Target, a ribosomal protein S18-alanine N-acetyltransferase: MTFLELGLEPLQSQHLPQALDLDRLCLGGLWSLEGYRRELESPRSTLLALRIRGACSENMVGMGCFWAILEEAHLTLLAIHPDYQGRGFGQLLLLALLQDARQRGLERATLEVSANNAIALALYQKFGFKIAGRRQRYYPSGEDALILWRGDLARGEFAEQLQAWQQQIHHRLQKSQLTLRNKY

Starting binder, a 70-residue miniprotein: MLSKKKAKEIAEKLKDFAEKNLEALEAELKKQKKQGDDEEAKKMIKEIRRLIREVLFLRAQLFGGNTFKF

The two are predicted to dock like this:
């Protein structure tokens, strides 16, 4: 049985070209190179990269970001390379972001998402996000945004839930012959 | 009419502006709490949240809801 290795760690400056490629592919060009550089340097941003180690290279297959503002983590992006979608990598990244938000001492996580993005809604609700509000015709398409909240990040019960969810995802990864190395 | 490139530069500058103002406002908020001026602190918190909401709204206008793809 051969295992491939995933690295989940803060995005670093040598990763910026791959982050920009992923942004163009998945997000339509959300940030410039300098925009991502500013995210790396910001003490209020957490920007994580998911990379897969092959024989000759490591490739970025995902990234996720939140802005720490007062007591809240505002999730701003979460993207997985199309060739790696549907494999639990989005869940892995989300849980890592929530763990980092808890380690920063933040009290809740929040985000705005299209009411029509059923896949994202299902993911966030699975991990305890609740609909806290709705903004009509928020997007240029005319779509509404739902405001999602996950509170109680500092509670012991959340730490136990987070550990259980991470164990479930790690088990799923092992069944796919993948292992996660420690983040540094 | 703004090009997509120019709109991205503006949105990134607005985020940078909001972040720098957040740092200054948080420092001032700590001073107001030490002085016991809770009403000024509440006003500052409200302004910080308004600025962040505007940045997030502008980003949504430029890129729609396509920031979550997995």
């Amino acid at each position: 049985m051969t295992f491939l290795e995933l690295g989940l760690e803060p995005l670093q400056s040598q990763h910026l070209p791959q982050a920009l490629d992923l942004d163009r592919l998945c997000l339509g060009g959300l940030w410039s190179l300098e925009g991502y550089r500013r995210e790396l340097e910001s003490p209020r941003s957490t920007l994580l990269a998911l990379r897969i180690r092959g024989a000759c290279s490591e490739n970025m297959v995902g990234m996720g970001c939140f802005w720490a503002i007062l007591e809240e983590a505002h999730l701003t992006l979460l993207a997985i390379h199309p060739d790696y979608q549907g494999r639990g990598f989005g869940q892995l990244l989300l849980l890592a972001l929530l763990q980092d938000a808890r380690q920063r001492g933040l009290e809740r996580a929040t985000l705005e998402v299209s009411a029509n993005n059923a896949i994202a809604l299902a993911l966030y609700q699975k991990f305890g996000f609740k609909i806290a509000g709705r903004r009509q015709r928020y997007y240029p398409s005319g779509e509404d945004a739902l405001i999602l909240w996950r509170g109680d990040l500092a509670r012991g019960e959340f730490a136990e839930q987070l550990q259980a969810w991470q164990q479930q995802i790690h088990h799923r990864l092992q069944k796919s012959q993948l292992t996660l190395r420690n983040k540094y | 009419m703004l090009s997509k490139k120019k709109a991205k530069e503006i949105a990134e500058k607005l985020k940078d502006f909001a972040e720098k103002n957040l740092e200054a406002l948080e420092a001032e908020l700590k001073k107001q709490k030490k002085q016991g001026d809770d009403e000024e602190a509440k006003k500052m918190i409200k302004e910080i949240r308004r600025l962040i909401r505007e940045v997030l709204f502008l980003r949504a206008q430029l890129f729609g809801g396509n920031t979550f793809k997995f």

The binder lays two helices across a target surface that includes L30, W31, W67, I69 and Y138. Its tail runs beside target residues L75 to I80, and charged side chains meet around the rim. All structures and binding outcomes here are computed, not measured. Substitutions are always in the binder, and each variant is compared with the parent sequence, the best design so far.

How does R49E+L56I fare against the parent sequence? It is predicted to fare worse. In the parent's second helix, R49 forms a salt bridge with target E71, and L56 rests against target W67. Glutamate could repel E71, and isoleucine's branched shape may fit differently, but the variant has no reliable pose and the two effects cannot be separated.

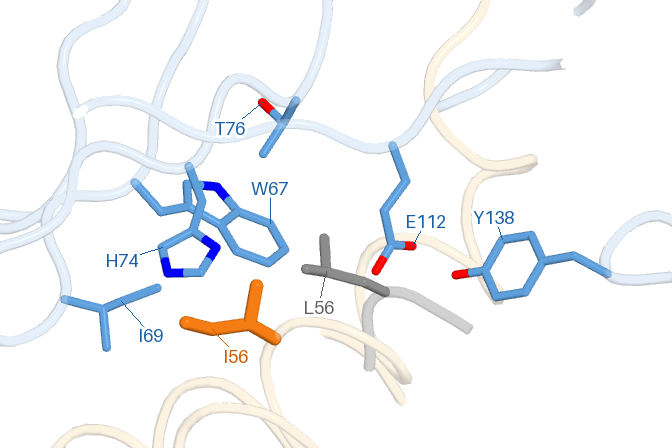
L56I laid onto the parent's pose near target W67, H74 and T76, with the old side chain gray, the new one orange and target residues blue. In every panel, a dashed line is a polar contact in that particular model; a bond that most other predictions lack is treated as absent in the text.

Is R59L a downgrade? Yes, a large predicted one. R59, in the second helix, lies along target L30 and W31 and hydrogen-bonds to the backbone of target T76. Leucine keeps some nonpolar surface but lacks arginine's reach and hydrogen-bonding tip. That probably explains the loss, though the variant cannot be placed with confidence.

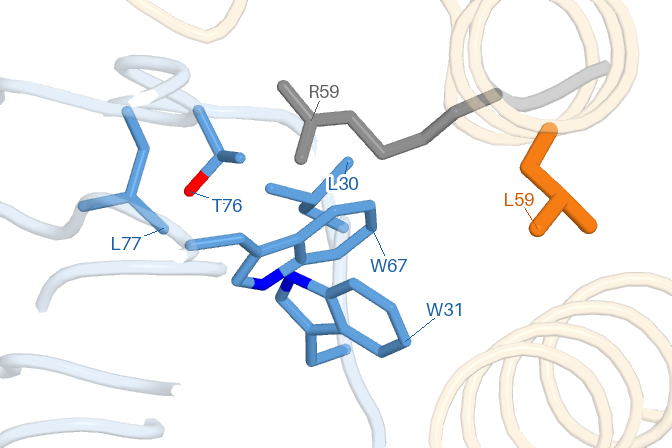
R59L laid onto the parent's pose beside target L30, W31 and T76.

Does A60F+K69Y weaken the interaction? Yes, the predicted interaction is much weaker. A60, in the second helix, sits against target Y138 and Y139, where phenylalanine may be too bulky. K69, in the tail, binds target L78 and I80 through its backbone, which tyrosine could in principle also do. With the pose uncertain, neither substitution can be singled out.

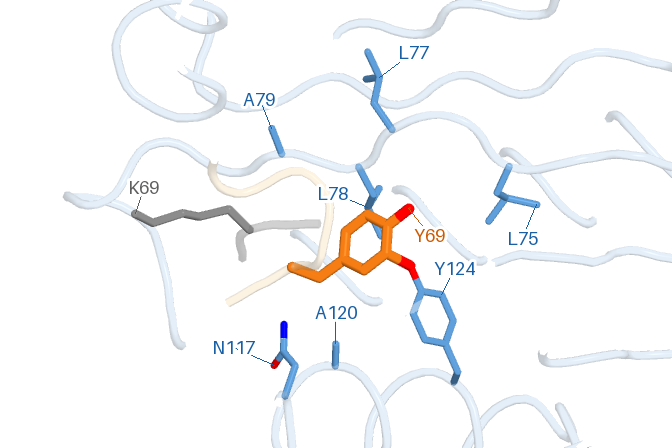
K69Y with target L77, L78 and A79.

What does E19L+A60L do to the strength of the complex? It is predicted to weaken it. Leucine at 19, in the first helix, cannot make glutamate's hydrogen bond to target S42, and leucine at 60 may crowd the target's tyrosine pair. No dependable pose shows which matters more.

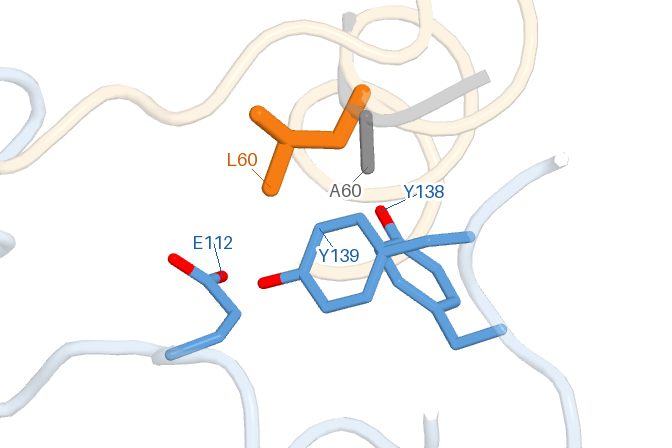
A60L beside target E112, Y138 and Y139.

Should I prioritize E23D+R59H? No, predicted binding falls sharply. E23, in the first helix, only grazes target P43 and R44, so the replacement of R59 is the likelier cause. Like leucine, histidine may be too short to reach the backbone of target T76, although this variant's placement is unresolved.

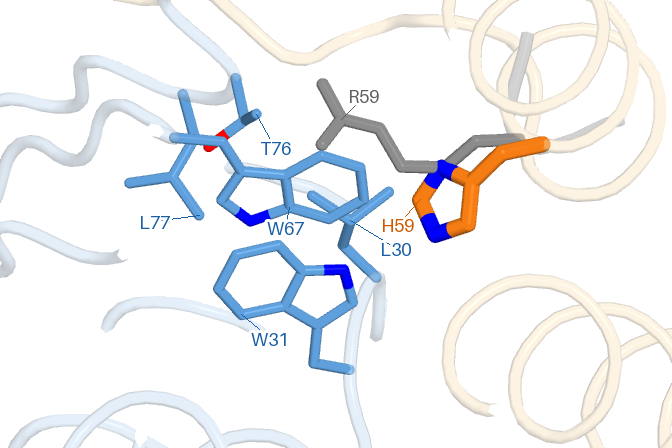
R59H among target L30, W31, W67 and T76.

How does D16P+F57I compare with the parent sequence? It is predicted to fare far worse. D16 hardly meets target R38, but proline there could disrupt the first helix. In the second helix, isoleucine removes the aromatic ring that F57 sets against target Y138. Either could be costly, and no trustworthy pose emerges.

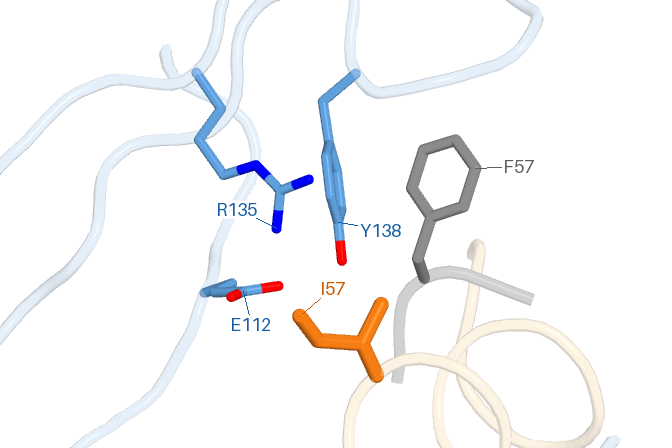
F57I laid onto the parent's pose near target R135 and Y138.

Should R49Q count as a downgrade? Yes, the prediction is worse. Neutral glutamine would ease repulsion from target R108 but give up the salt bridge to target E71. The pose is doubtful, yet this result and the earlier variant containing R49E both suggest that the positive charge is worth keeping.

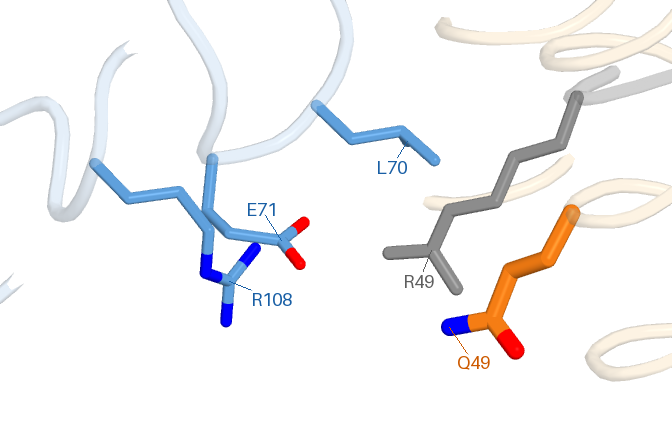
R49Q laid onto the parent's pose beside target L70, E71 and R108.

Does I52Y weaken the interaction? No, it is predicted to tighten it greatly. I52, in the second helix, touches target I69, while tyrosine reaches target W67 as well. The broad ring probably covers this hydrophobic patch more fully. Elsewhere, binder K8 comes close to the like-charged target R24. I52Y is carried forward into the parent sequence.

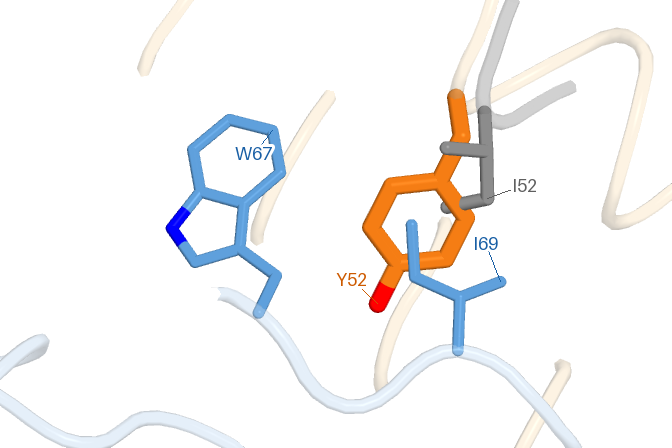
I52Y against target W67 and I69.

What does A60E do to the complex? It weakens it greatly in the prediction. Glutamate touches target Y138 and Y139 just as alanine does, so the contacts alone do not explain the drop. A long, charged side chain may be costly to hold against these rings without a new polar partner.

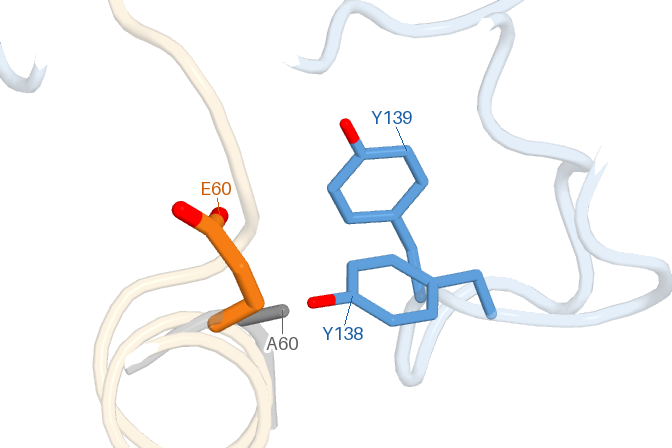
A60E beside target Y138 and Y139.

Should I prioritize K8Q+N66D? Yes, predicted binding rises. In the first helix, Q8 keeps lysine's hydrogen bond to the backbone of target G29, adds contact with target S32 and removes the charge near target R24. In the tail, N66 only skims target C26 and L27, whereas D66 settles against target V113 and Y139 and hydrogen-bonds to target N117 and the S114 backbone. Binder T67 also gains a hydrogen bond to the backbone of target T76.

Less repulsion and a better anchored tail could both contribute. Both substitutions join I52Y in the parent sequence.

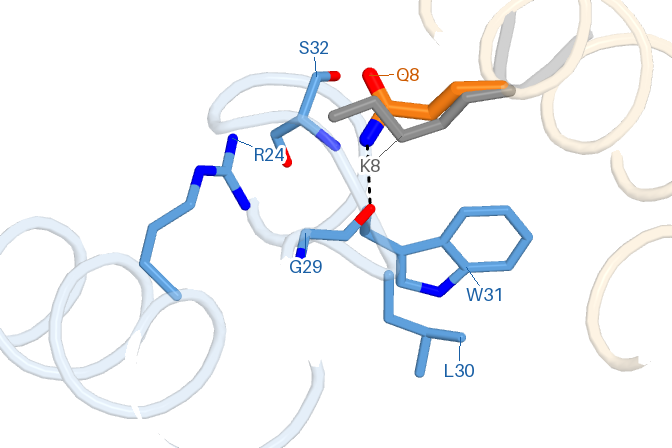
K8Q near target R24, G29, W31 and S32.

How does L22Y+F63N fare? About equally, by prediction, so the parent stays. In the first helix, Y22 keeps leucine's contacts with target R44, I69 and L70 and adds a hydrogen bond to the L70 backbone. At the end of the second helix, F63 touches target L30, while the smaller, polar N63 touches target L27. A gain and a loss may cancel, or both changes may be neutral.

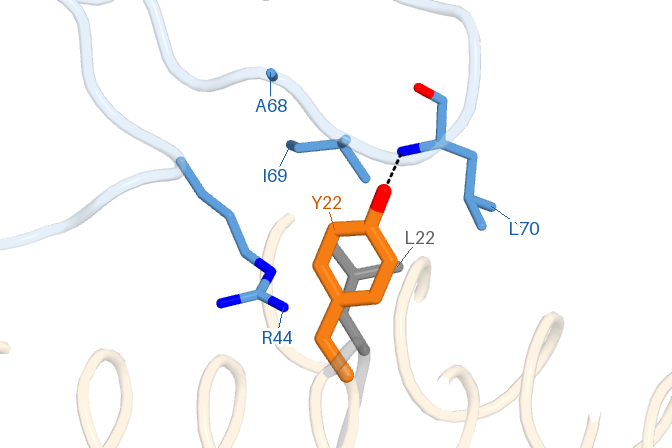
L22Y beside target R44, I69 and L70.

Is A60D a downgrade? No, it is predicted to be a lateral move and is not carried forward. Aspartate stays against target Y138 and Y139 and adds a hydrogen bond to Y138, while binder R59 loses contact with target W67. Its shorter length and that bond may explain why it is tolerated where glutamate is not, although the parent has also changed between them.

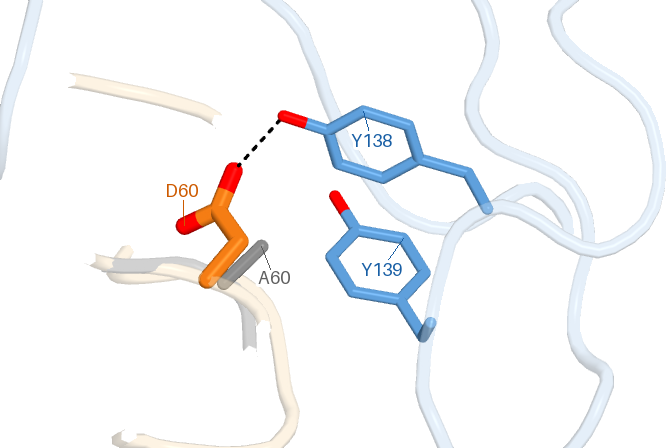
A60D beside target Y138 and Y139.

Does L22F+L56Y weaken the interaction? Yes, severely, according to the prediction. F22 holds none of leucine's contacts steadily, and Y56 gives up a close fit with target W67 and H74 to brush the surface loosely. Binder V55 and R59 also lose target W67, and R59 loses its hydrogen bond to target T76. Since an earlier variant tolerates a ring at 22, crowding at 56 is the stronger suspect, though it is not tested alone.

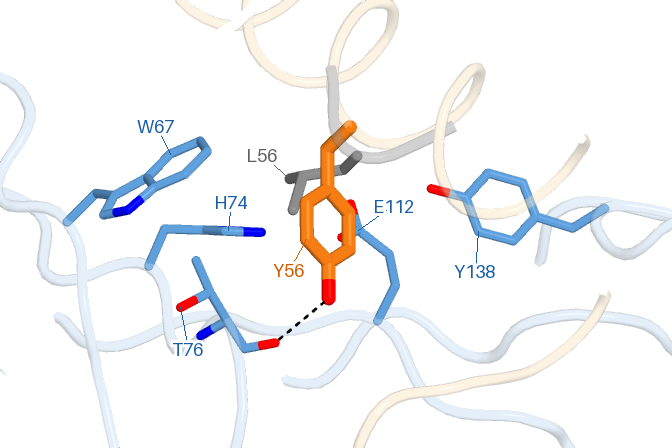
L56Y near target W67, H74, T76 and Y138.

What does F68Q do to the strength of the complex? Nothing notable is predicted, and the parent is kept. In the tail, F68 fills a largely hydrophobic pocket. Glutamine loses target L75 through L78, retains target L111, V113 and Y124, and adds a hydrogen bond to Y124. That bond may offset the lost nonpolar contact.

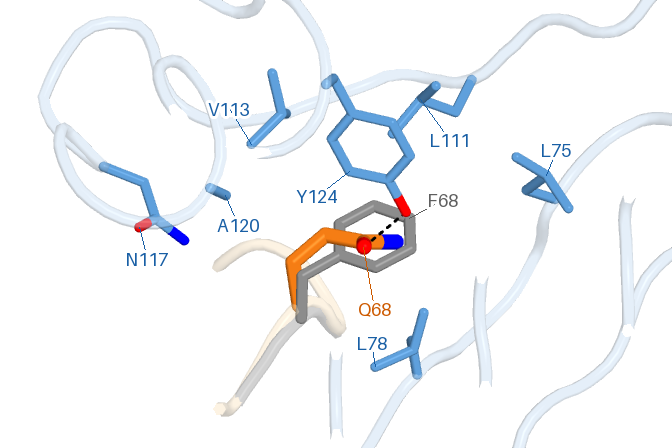
F68Q among target L75, L78, L111, V113 and Y124.

Should I prioritize G64D? There is no particular reason to, as predicted binding is about the same, and it is left out. At the start of the tail, glycine only skirts target Y139, P140 and S141, and aspartate only skirts S141. This position seems to contribute little either way.

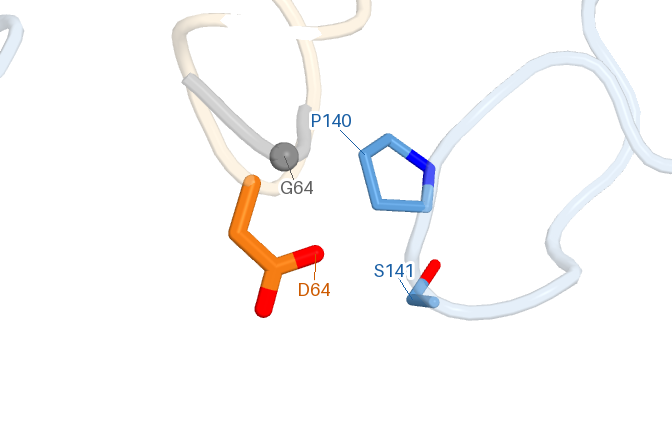
G64D near target P140 and S141.

How does D66P compare with the parent sequence? It is predicted to fare worse. Proline touches target S114 but loses aspartate's hydrogen bonds to S114 and N117, along with its contacts to target V113 and Y139. The neighboring binder residues T67 and F68 also lose some contact. This suggests that D66 helps hold the tail, though proline's rigid backbone may add a cost of its own.

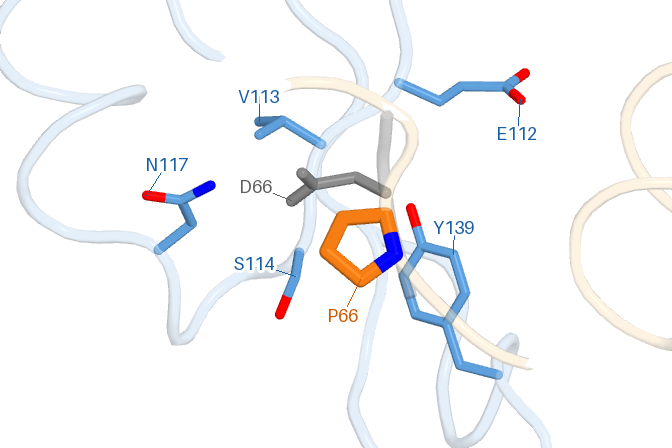
D66P beside target V113, S114, N117 and Y139.

Is K15I+A60V a downgrade? Yes, a large one in the prediction. In the first helix, K15 forms a salt bridge with target E39, hydrogen-bonds to target S45 and lies against target W67. Isoleucine trades all of this for contact with target W31. V60 still touches target Y138 and Y139, though its branching may suit the space poorly. The lost polar bonds are a plausible cause, but valine may share the blame.

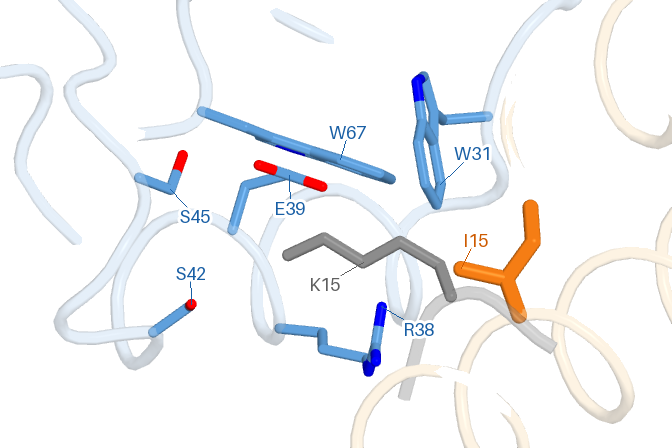
K15I among target W31, E39, S45 and W67.

The best design overall is I52Y+K8Q+N66D, with a confidently modelled interface and far better predicted binding than the starting binder.

Final sequence: MLSKKKAQEIAEKLKDFAEKNLEALEAELKKQKKQGDDEEAKKMIKEIRRLYREVLFLRAQLFGGDTFKF

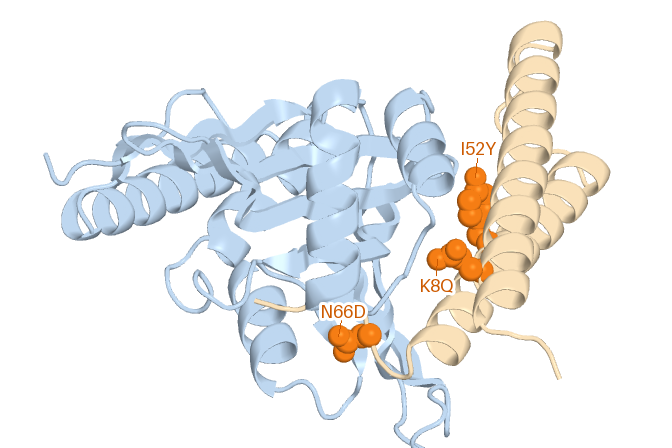
The final complex, with the target pale blue, the binder pale orange and the side chains that differ from the start as orange spheres.

The predictions favor a binder that covers target W67 and I69 with tyrosine at 52, with leucine retained at 56. They favor arginine at 59, whose long side chain lies across target L30, W31 and W67 and bonds to the T76 backbone. At the rim, they support keeping R49 opposite target E71 and E72 and, less directly, K15 opposite target E39.

The favored tail pairs its backbone with target L78 and I80, sets F70 among hydrophobic target residues, and offers D66 as a hydrogen-bond acceptor to target S114 and N117. D66 is favored together with neutral Q8 near target R24. There is some latitude at 64, which accepts aspartate, and at 68, which accepts glutamine.

Against target Y138 and Y139, the predictions favor alanine at 60 or, about equally, aspartate. They argue against glutamate there, against losing the charge at 49 or the arginine at 59, and against proline at 66. Larger hydrophobic residues at 60, isoleucine or tyrosine at 56, isoleucine at 57 and proline at 16 also look risky, though each appears only alongside another substitution.